Side-chain changes in a minibinder against hypoxanthine phosphoribosyltransferase

The surface that the binder covers on hypoxanthine phosphoribosyltransferase spans a helix, neighbouring strands and several loops. All structures and binding effects here are computed estimates that await experimental testing.

Target sequence: MQNVHADIESVLFSEDVIRAGIARVGAAVTERFRGRDFTVVSILKGSCIFSADLIRQIPIPLELAFVSASSYGDRTTSGDLEINFFPTGEIEGRNILLVDDILDTGQTMSRLREEFLRRGASEIATCVFLDKPSRRSVELDADFRVLEVEDKFVVGYGLDFAGRYRNLPYVGVLKPEIYGARASVVGEG

Starting binder sequence: MTQEELLDELENLINSKESPKERIRKFVKFLTFFAELRRADSDQEFTQEFFDLIDEFFDKLREEQQ

Predicted structure:
Amino acid sequence: MQNVHADIESVLFSEDVIRAGIARVGAAVTERFRGRDFTVVSILKGSCIFSADLIRQIPIPLELAFVSASSYGDRTTSGDLEINFFPTGEIEGRNILLVDDILDTGQTMSRLREEFLRRGASEIATCVFLDKPSRRSVELDADFRVLEVEDKFVVGYGLDFAGRYRNLPYVGVLKPEIYGARASVVGEG
Amino acid sequence: MTQEELLDELENLINSKESPKERIRKFVKFLTFFAELRRADSDQEFTQEFFDLIDEFFDKLREEQQ
């Protein structure tokens, strides 16, 4: 068993900072949706940890659902987005909180938001664990964000590199030799 | 509940004959257990296995909801 903490250059956001931030966002979401039915839609799979912690900070009724999205479905036709909603059901008339782990380019979030609106959602709000606005490529601002991050290579709290580090209880900056090493097989020593 | 028991329960859920809606409700409970177990143990192999099973769970649901 490898000590994954050794691969971390620095802790960017501690567990305590994250917990306090999620509580703050949970309270804000609660006030936004108080008195109304709403569904938290978690974008698979990196947001699962964040979503589980967030909903425990929202002391009003809610439903939890999941969504996956890919560039296209069974066809190779450009422009099609395959969206799988779990459980299946009508979107029309629903109030949606769309949740992701990190908002960087905004491409996936923007497309999902448009799709849910097209399917007749009454309201779409967006919530992200980390906002990285330096990477944004579409006009989109999250309605709720726990923390804003600089343009750094971050892992932890569901965020991974090559399937690793999701279990870290903090957000850390990955050592450059780790992500450079994956790209440079011959030079590893 | 142990890490091994959680993985076993999720694998059983993947193969369950319960409706997709019921299986998703149980899956949400397993996410809570995972959050507690992950925090106590920082185990990369356990976490990787759990997320691989998440992929399998939703792949199976997608096939069934076709």
């Amino acid at each position: 068993m490898q000590n994954v903490h050794a691969d971390i250059e620095s802790v960017l956001f501690s567990e305590d900072v994250i917990r306090a931030g999620i509580a703050r966002v949970g309270a804000a979401v609660t006030e936004r949706f108080r008195g109304r039915d709403f569904t938290v839609v978690s974008i698979l799979k990196g947001s699962c940890i964040f979503s589980a912690d967030l909903i425990r900070q929202i002391p009003i009724p809610l439903e939890l659902a999941f969504v996956s999205a890919s560039s296209y479905g069974d066809r190779t036709t450009s422009g099609d987005l395959e969206i799988n909603f779990f459980p299946t059901g009508e979107i029309e008339g629903r109030n949606i909180l769309l949740v992701d782990d990190i908002l960087d380019t905004g491409q996936t979030m923007s497309r999902l938001r448009e799709e849910f609106l097209r399917r007749g959602a009454s309201e779409i709000a967006t919530c992200v664990f980390l906002d990285k606005p330096s990477r944004r490529s579409v006009e989109l601002d999250a309605d709720f964000r726990v923390l804003e991050v600089e343009d750094k290579f971050v892992v932890g709290y569901g965020l991974d590199f090559a399937g690793r580090y999701r279990n870290l209880p903090y957000v850390g900056v990955l050592k450059p030799e780790i992500y450079g090493a994956r790209a440079s097989v011959v030079g590893e020593g | 509940m142990t890490q091994e028991e959680l993985l076993d329960e999720l694998e059983n859920l993947i193969n369950s004959k319960e409706s997709p809606k019921e299986r998703i409700r149980k899956f949400v409970k397993f996410l809570t257990f995972f959050a507690e177990l992950r925090r106590a143990d920082s185990d990369q192999e356990f976490t990787q296995e759990f997320f691989d099973l998440i992929d399998e769970f939703f792949d199976k649901l997608r096939e069934e909801q076709q």

The binder presents its second and third helices to the target. Each variant is built on and compared with the reference, the best design so far, initially the starting binder.

The isoleucine 54 to methionine variant is predicted to bind the target better. In the third helix, Ile54 only grazes the target's Lys45, whereas Met54 lies against both Lys45 and Cys48. The longer, flexible side chain probably fills space that isoleucine cannot reach. This variant becomes the reference.

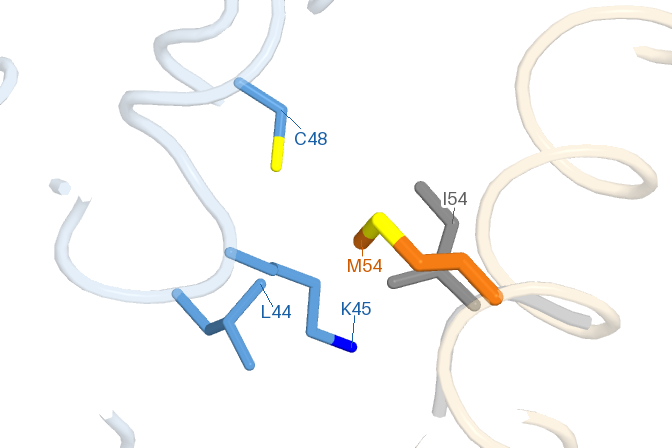
Isoleucine 54 to methionine, with the old side chain gray, the new one orange and target Leu44, Lys45 and Cys48 blue. In every panel, a dashed line is a polar contact in that particular model; the description keeps to bonds found in a majority of the models.

For glutamate 36 to tyrosine, serine 42 to leucine and glutamine 44 to tyrosine together, predicted affinity is far lower. Tyr36 still touches target Arg56 but cannot keep glutamate's salt bridge. Leu42, in the loop between the helices, loses a backbone hydrogen bond to target Asn167, and Tyr44 loses those to the target backbone at Gly163 and Tyr165. Any of these polar losses could contribute.

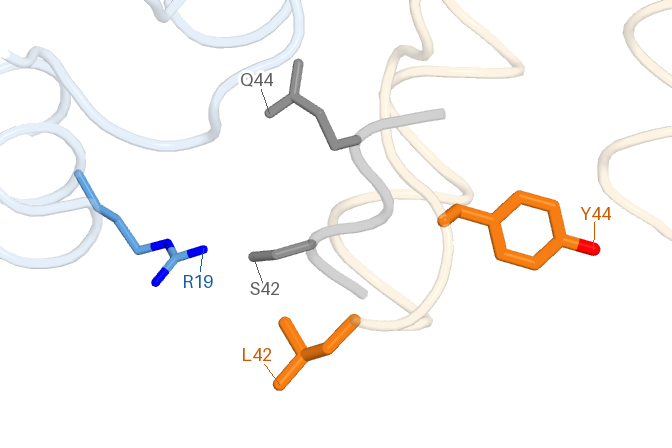
Glutamine 44 to tyrosine and serine 42 to leucine, with target Arg19 and the old binder laid onto the new pose.

With aspartate 55 to tryptophan, phenylalanine 58 to tryptophan and glutamine 65 to asparagine, the binder is expected to bind much less tightly. In the reference, these third-helix residues respectively pair with the target's Lys45, nestle among its Leu44, Phe66 and Phe86, and hydrogen-bond to its Phe85 backbone. The variant cannot be placed reliably, so crowding by the tryptophans is only a guess.

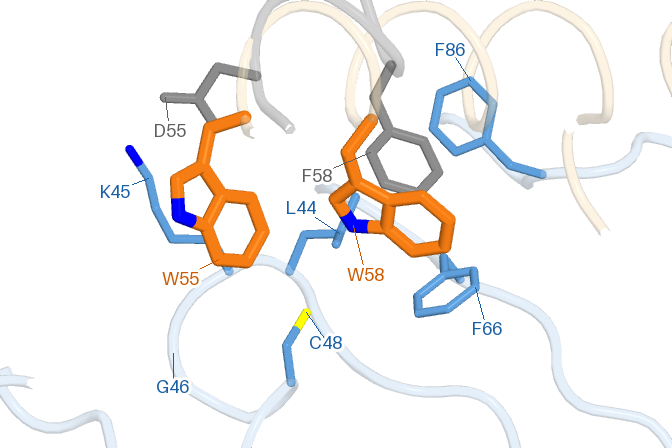
Phenylalanine 58 and aspartate 55 to tryptophan, laid onto the earlier pose near target Leu44, Lys45, Phe66 and Phe86.

For isoleucine 24 to valine, glutamine 44 to leucine and arginine 62 to glutamate, binding is expected to fall sharply. Val24, in the second helix, keeps the contacts with target Phe66, Phe86 and Pro87, and Glu62 adds a hydrogen bond to target Ser68. Leu44 finds no lasting partner, and the binder's Ser42 releases target Asn167, suggesting a loosened grip on that loop.

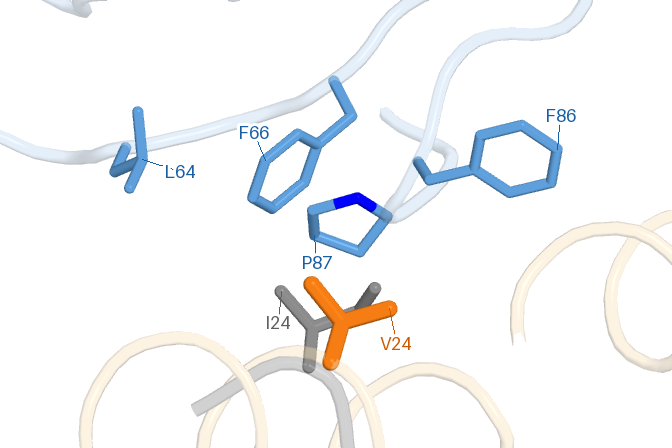
Isoleucine 24 to valine, beside target Leu64, Phe66, Phe86 and Pro87.

Changing both phenylalanine 27 and arginine 39 to leucine sends predicted affinity far down. The second helix loses its Phe27 contact with target Phe66 and its Arg39 salt bridge to target Asp53, and the binder shifts position. Neither leucine engages the target, plausibly for want of reach or charge.

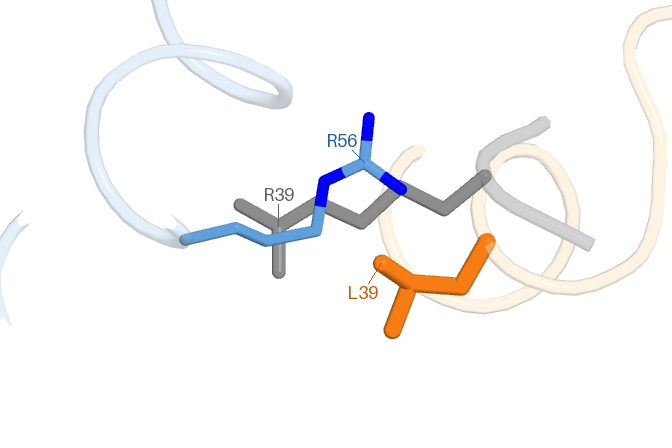
Arginine 39 to leucine, with target Arg56 and the old binder laid onto the new pose.

The arginine 62 to isoleucine variant is predicted to bind far worse. Late in the third helix, Arg62 lies along target Asn84 and Phe86; isoleucine keeps Phe86 but trades Asn84 for Ser68. Farther away, the binder's Phe34 and Arg38 leave target Ile49. A branched hydrophobic residue may suit this partly polar strand surface poorly.

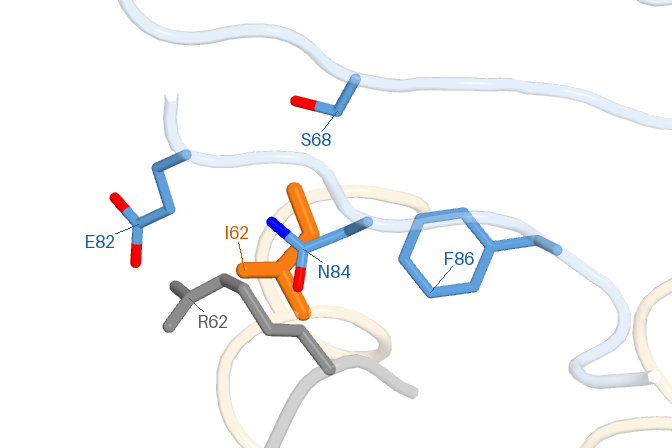
Arginine 62 to isoleucine, near target Ser68, Glu82, Asn84 and Phe86.

For isoleucine 24 to valine, serine 42 to alanine and phenylalanine 51 to leucine, predicted affinity is higher. Val24 again preserves its contacts, while Ala42 gives up target Asn167. Leu51, in the third helix, leaves target Lys45, stays against Ile49 and Arg166, and gains a backbone hydrogen bond to Arg166. The binder's Ala35 and Gln44 also reach target Ala52 and His5, respectively. Smaller side chains may allow closer seating, though no single change can be credited. All three enter the reference.

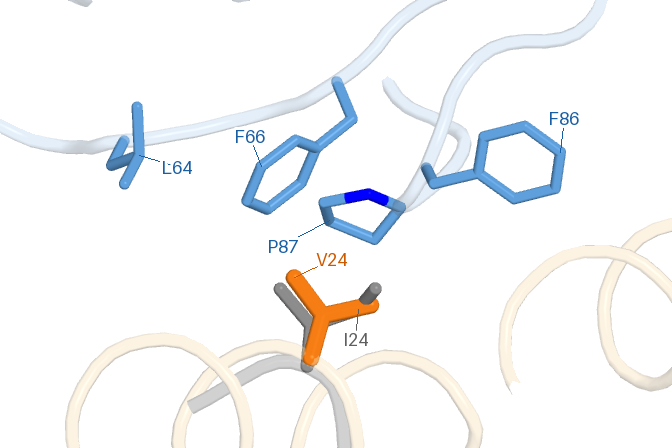
Isoleucine 24 to valine, with target Leu64, Phe66, Phe86 and Pro87.

With alanine 42 to glycine and aspartate 55 to methionine, the binder is expected to bind much less tightly. Position 42 has no steady partner either way, although glycine could loosen the loop. Met55 still touches target Lys45 but loses aspartate's salt bridges to Lys45 and Arg166, suggesting that this basic patch prefers a negative charge.

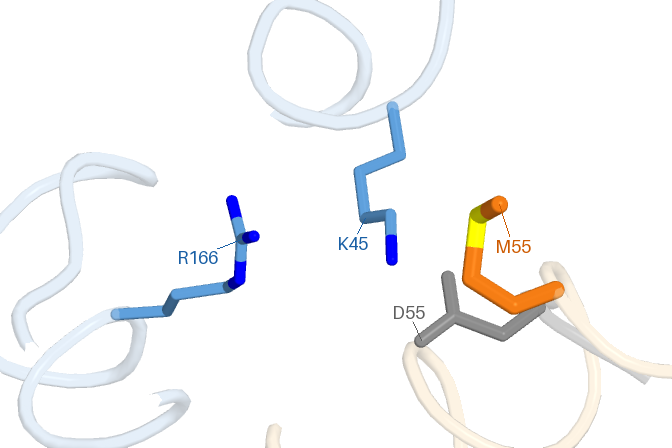
Aspartate 55 to methionine, beside target Lys45 and Arg166.

For phenylalanine 34 to leucine, glutamine 44 to tyrosine and leucine 51 to glutamine, computed binding falls steeply. The reference's Phe34 and Leu51 both cover target Ile49, while its Gln44 hydrogen-bonds to target His5 and Asn167. No dependable arrangement emerges for the variant, leaving the cause uncertain, though poorer hydrophobic cover of Ile49 is plausible.

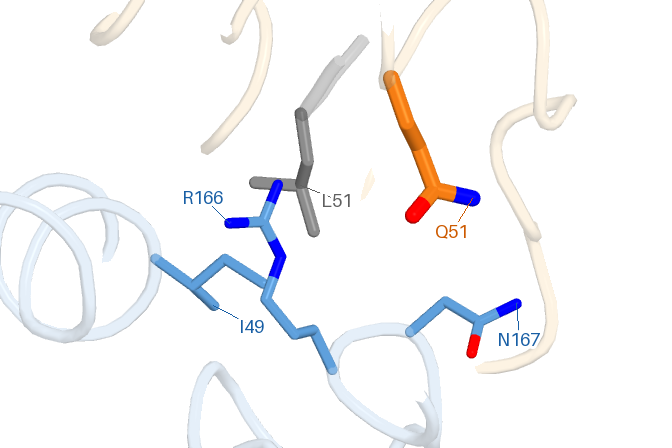
Leucine 51 to glutamine, laid onto the earlier pose near target Ile49, Arg166 and Asn167.

Changing arginine 62 to tyrosine moves predicted affinity down. Tyrosine keeps target Asn84 and hydrogen-bonds to Glu82, but leaves Phe86. The binder's Gln65 also loses its bond to the target's Phe85 backbone. The rigid ring may fit here less readily than a flexible chain.

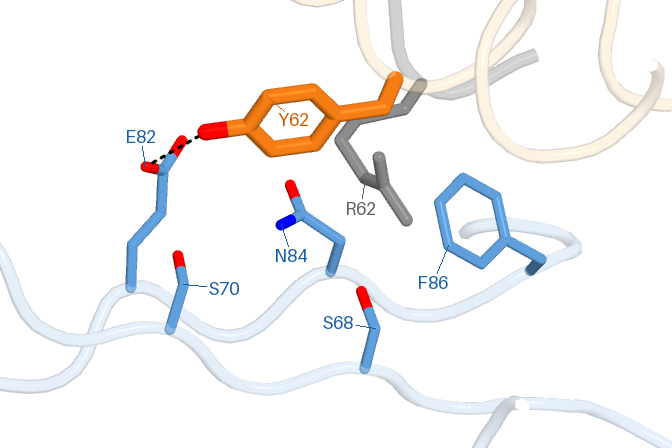
Arginine 62 to tyrosine, near target Glu82, Asn84 and Phe86.

The variant combining glutamine 44 to leucine with leucine 51 to serine is predicted to bind far worse. Leu44 loses the hydrogen bonds to target His5 and Asn167. Ser51 bonds to target Lys45 but abandons Ile49 and Arg166, probably a poor exchange for leucine's hydrophobic contact, although the two effects cannot be separated.

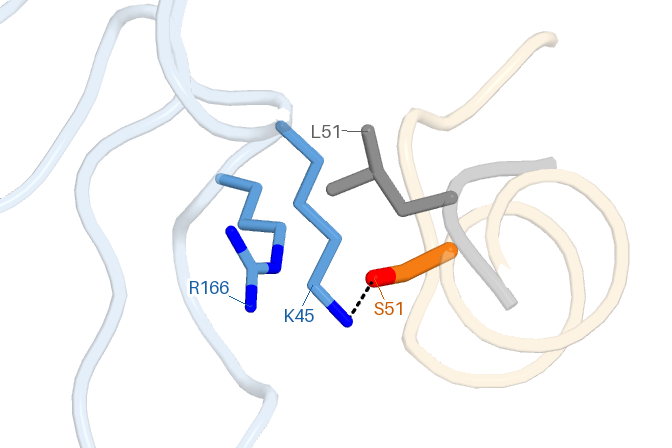
Leucine 51 to serine, with target Lys45 and Arg166 and the old binder laid onto the new pose.

For proline 20 to glutamate with threonine 47 to valine, predicted affinity is higher. In the second helix, Pro20 has no steady partner, whereas Glu20 rests against target Pro87 and hydrogen-bonds to the side chain and backbone of Thr88. Val47 retains threonine's contact with target Asn167, while the binder's Asp55 loses its bridge to target Lys45. The new hydrogen bonds offer a likely explanation, though Glu20 is not tested alone. Both changes join the reference.

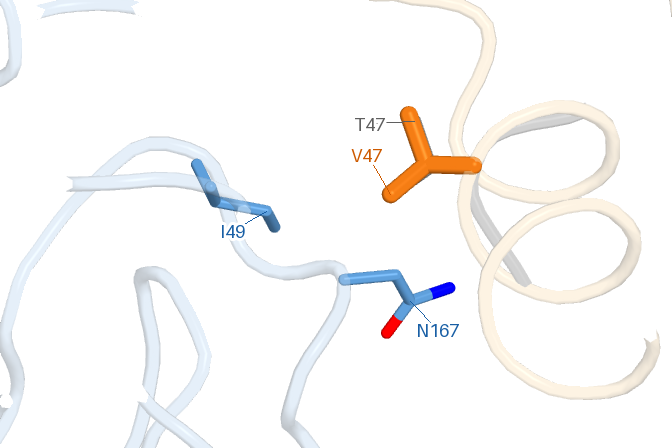
Threonine 47 to valine, beside target Ile49 and Asn167.

With alanine 35 to valine, the binder is expected to bind less tightly. This second-helix position faces target Ala52, and valine also reaches Arg56, but binder contacts with target Pro169 and Met1 disappear. The extra bulk may push the helices apart.

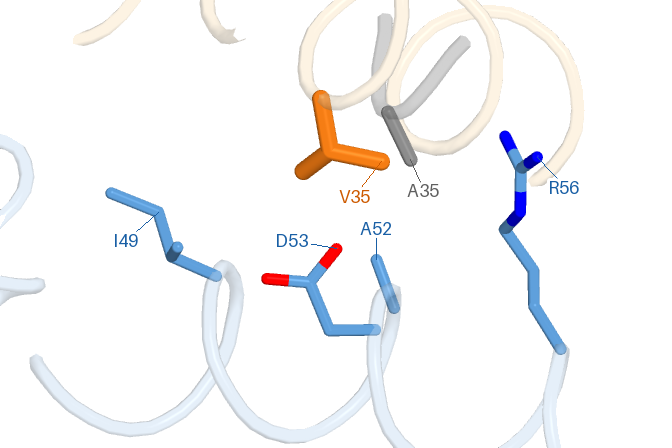
Alanine 35 to valine, near target Ile49, Ala52, Asp53 and Arg56.

For alanine 35 to valine with phenylalanine 58 to tyrosine, binding is expected to fall sharply. Val35 stays against target Ala52, while Tyr58 keeps target Leu44 and Phe66 but loses Phe86. The binder's Gln44 also loses its hydrogen bonds. Since valine alone costs less, the added hydroxyl probably sits badly in these hydrophobic surroundings.

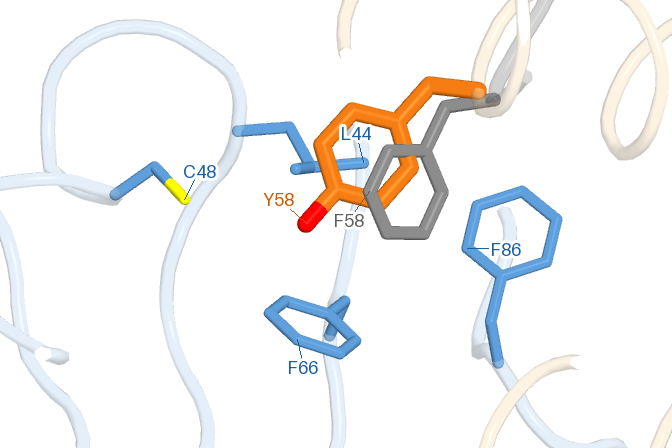
Phenylalanine 58 to tyrosine, among target Leu44, Cys48, Phe66 and Phe86.

Changing valine 28 to isoleucine, methionine 54 to arginine and leucine 61 to isoleucine sends predicted affinity far down. The original residues respectively touch the target's Leu64 and Phe66, its Cys48, and its Phe86. The variant's placement is too uncertain to interpret, although Arg54 would bring positive charge near target Lys45 and Arg166.

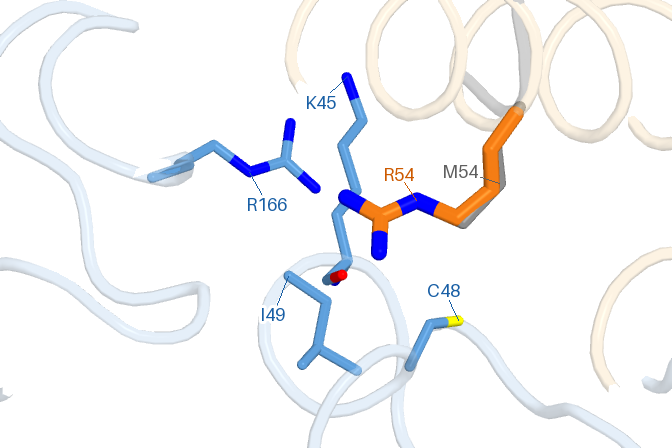
Methionine 54 to arginine, laid onto the earlier pose near target Lys45, Cys48, Ile49 and Arg166.

The variant combining glutamine 44 to leucine with arginine 62 to glutamate is predicted to bind about as well. Leu44 loses the hydrogen bond to target His5 but now lies against His5, Asn167 and Leu168, keeping the backbone bond to Asn167. Glu62 retains target Asn84 and Phe86 and bonds to Ser68. The same pair fared poorly in an earlier variant, so its effect appears to depend on the rest of the binder. The reference is unchanged.

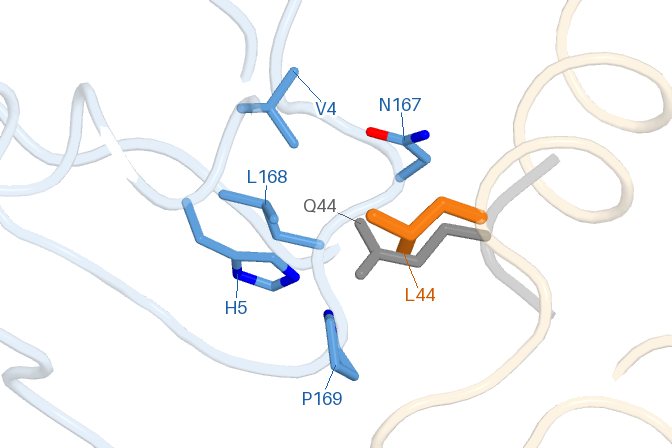
Glutamine 44 to leucine, near target Val4, His5, Asn167, Leu168 and Pro169.

The best design carries Glu20, Val24, Ala42, Val47, Leu51 and Met54, and is predicted to bind far better than the start, with a confidently modelled interface.

Final binder sequence: MTQEELLDELENLINSKESEKERVRKFVKFLTFFAELRRADADQEFVQEFLDLMDEFFDKLREEQQ

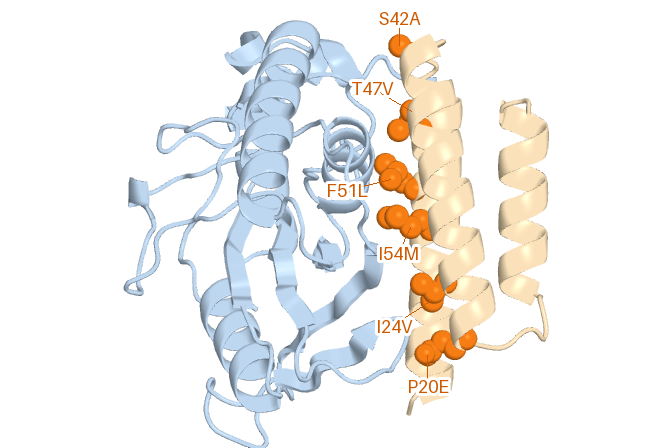
The final complex, with the target pale blue, the binder pale orange and side chains that differ from the start as orange spheres.

The predictions favor a closely fitted hydrophobic centre. Binder Val24, Phe27, Val28, Leu31, Phe58 and Leu61 cover the patch around target Phe66 and Phe86. Along the target helix, binder Met54 reaches Cys48, Phe34 and Leu51 cover Ile49, and a small Ala35 faces Ala52. Around this centre, the favored designs place binder Asp55 by target Arg166, Arg38 and Arg39 by target Asp53, and Glu20 by target Thr88. Binder position 62 appears to prefer a flexible, charged side chain, and position 44 steady contact with the target's Asn167 loop, through glutamine or, in some settings, leucine. The predictions argue against extra bulk at binder position 35, tyrosine at 58, and isoleucine or tyrosine at 62. Less certainly, because these changes come only in combinations, they disfavor tyrosine at 44, polar residues at 51, arginine at 54 and loss of the negative charge at 55.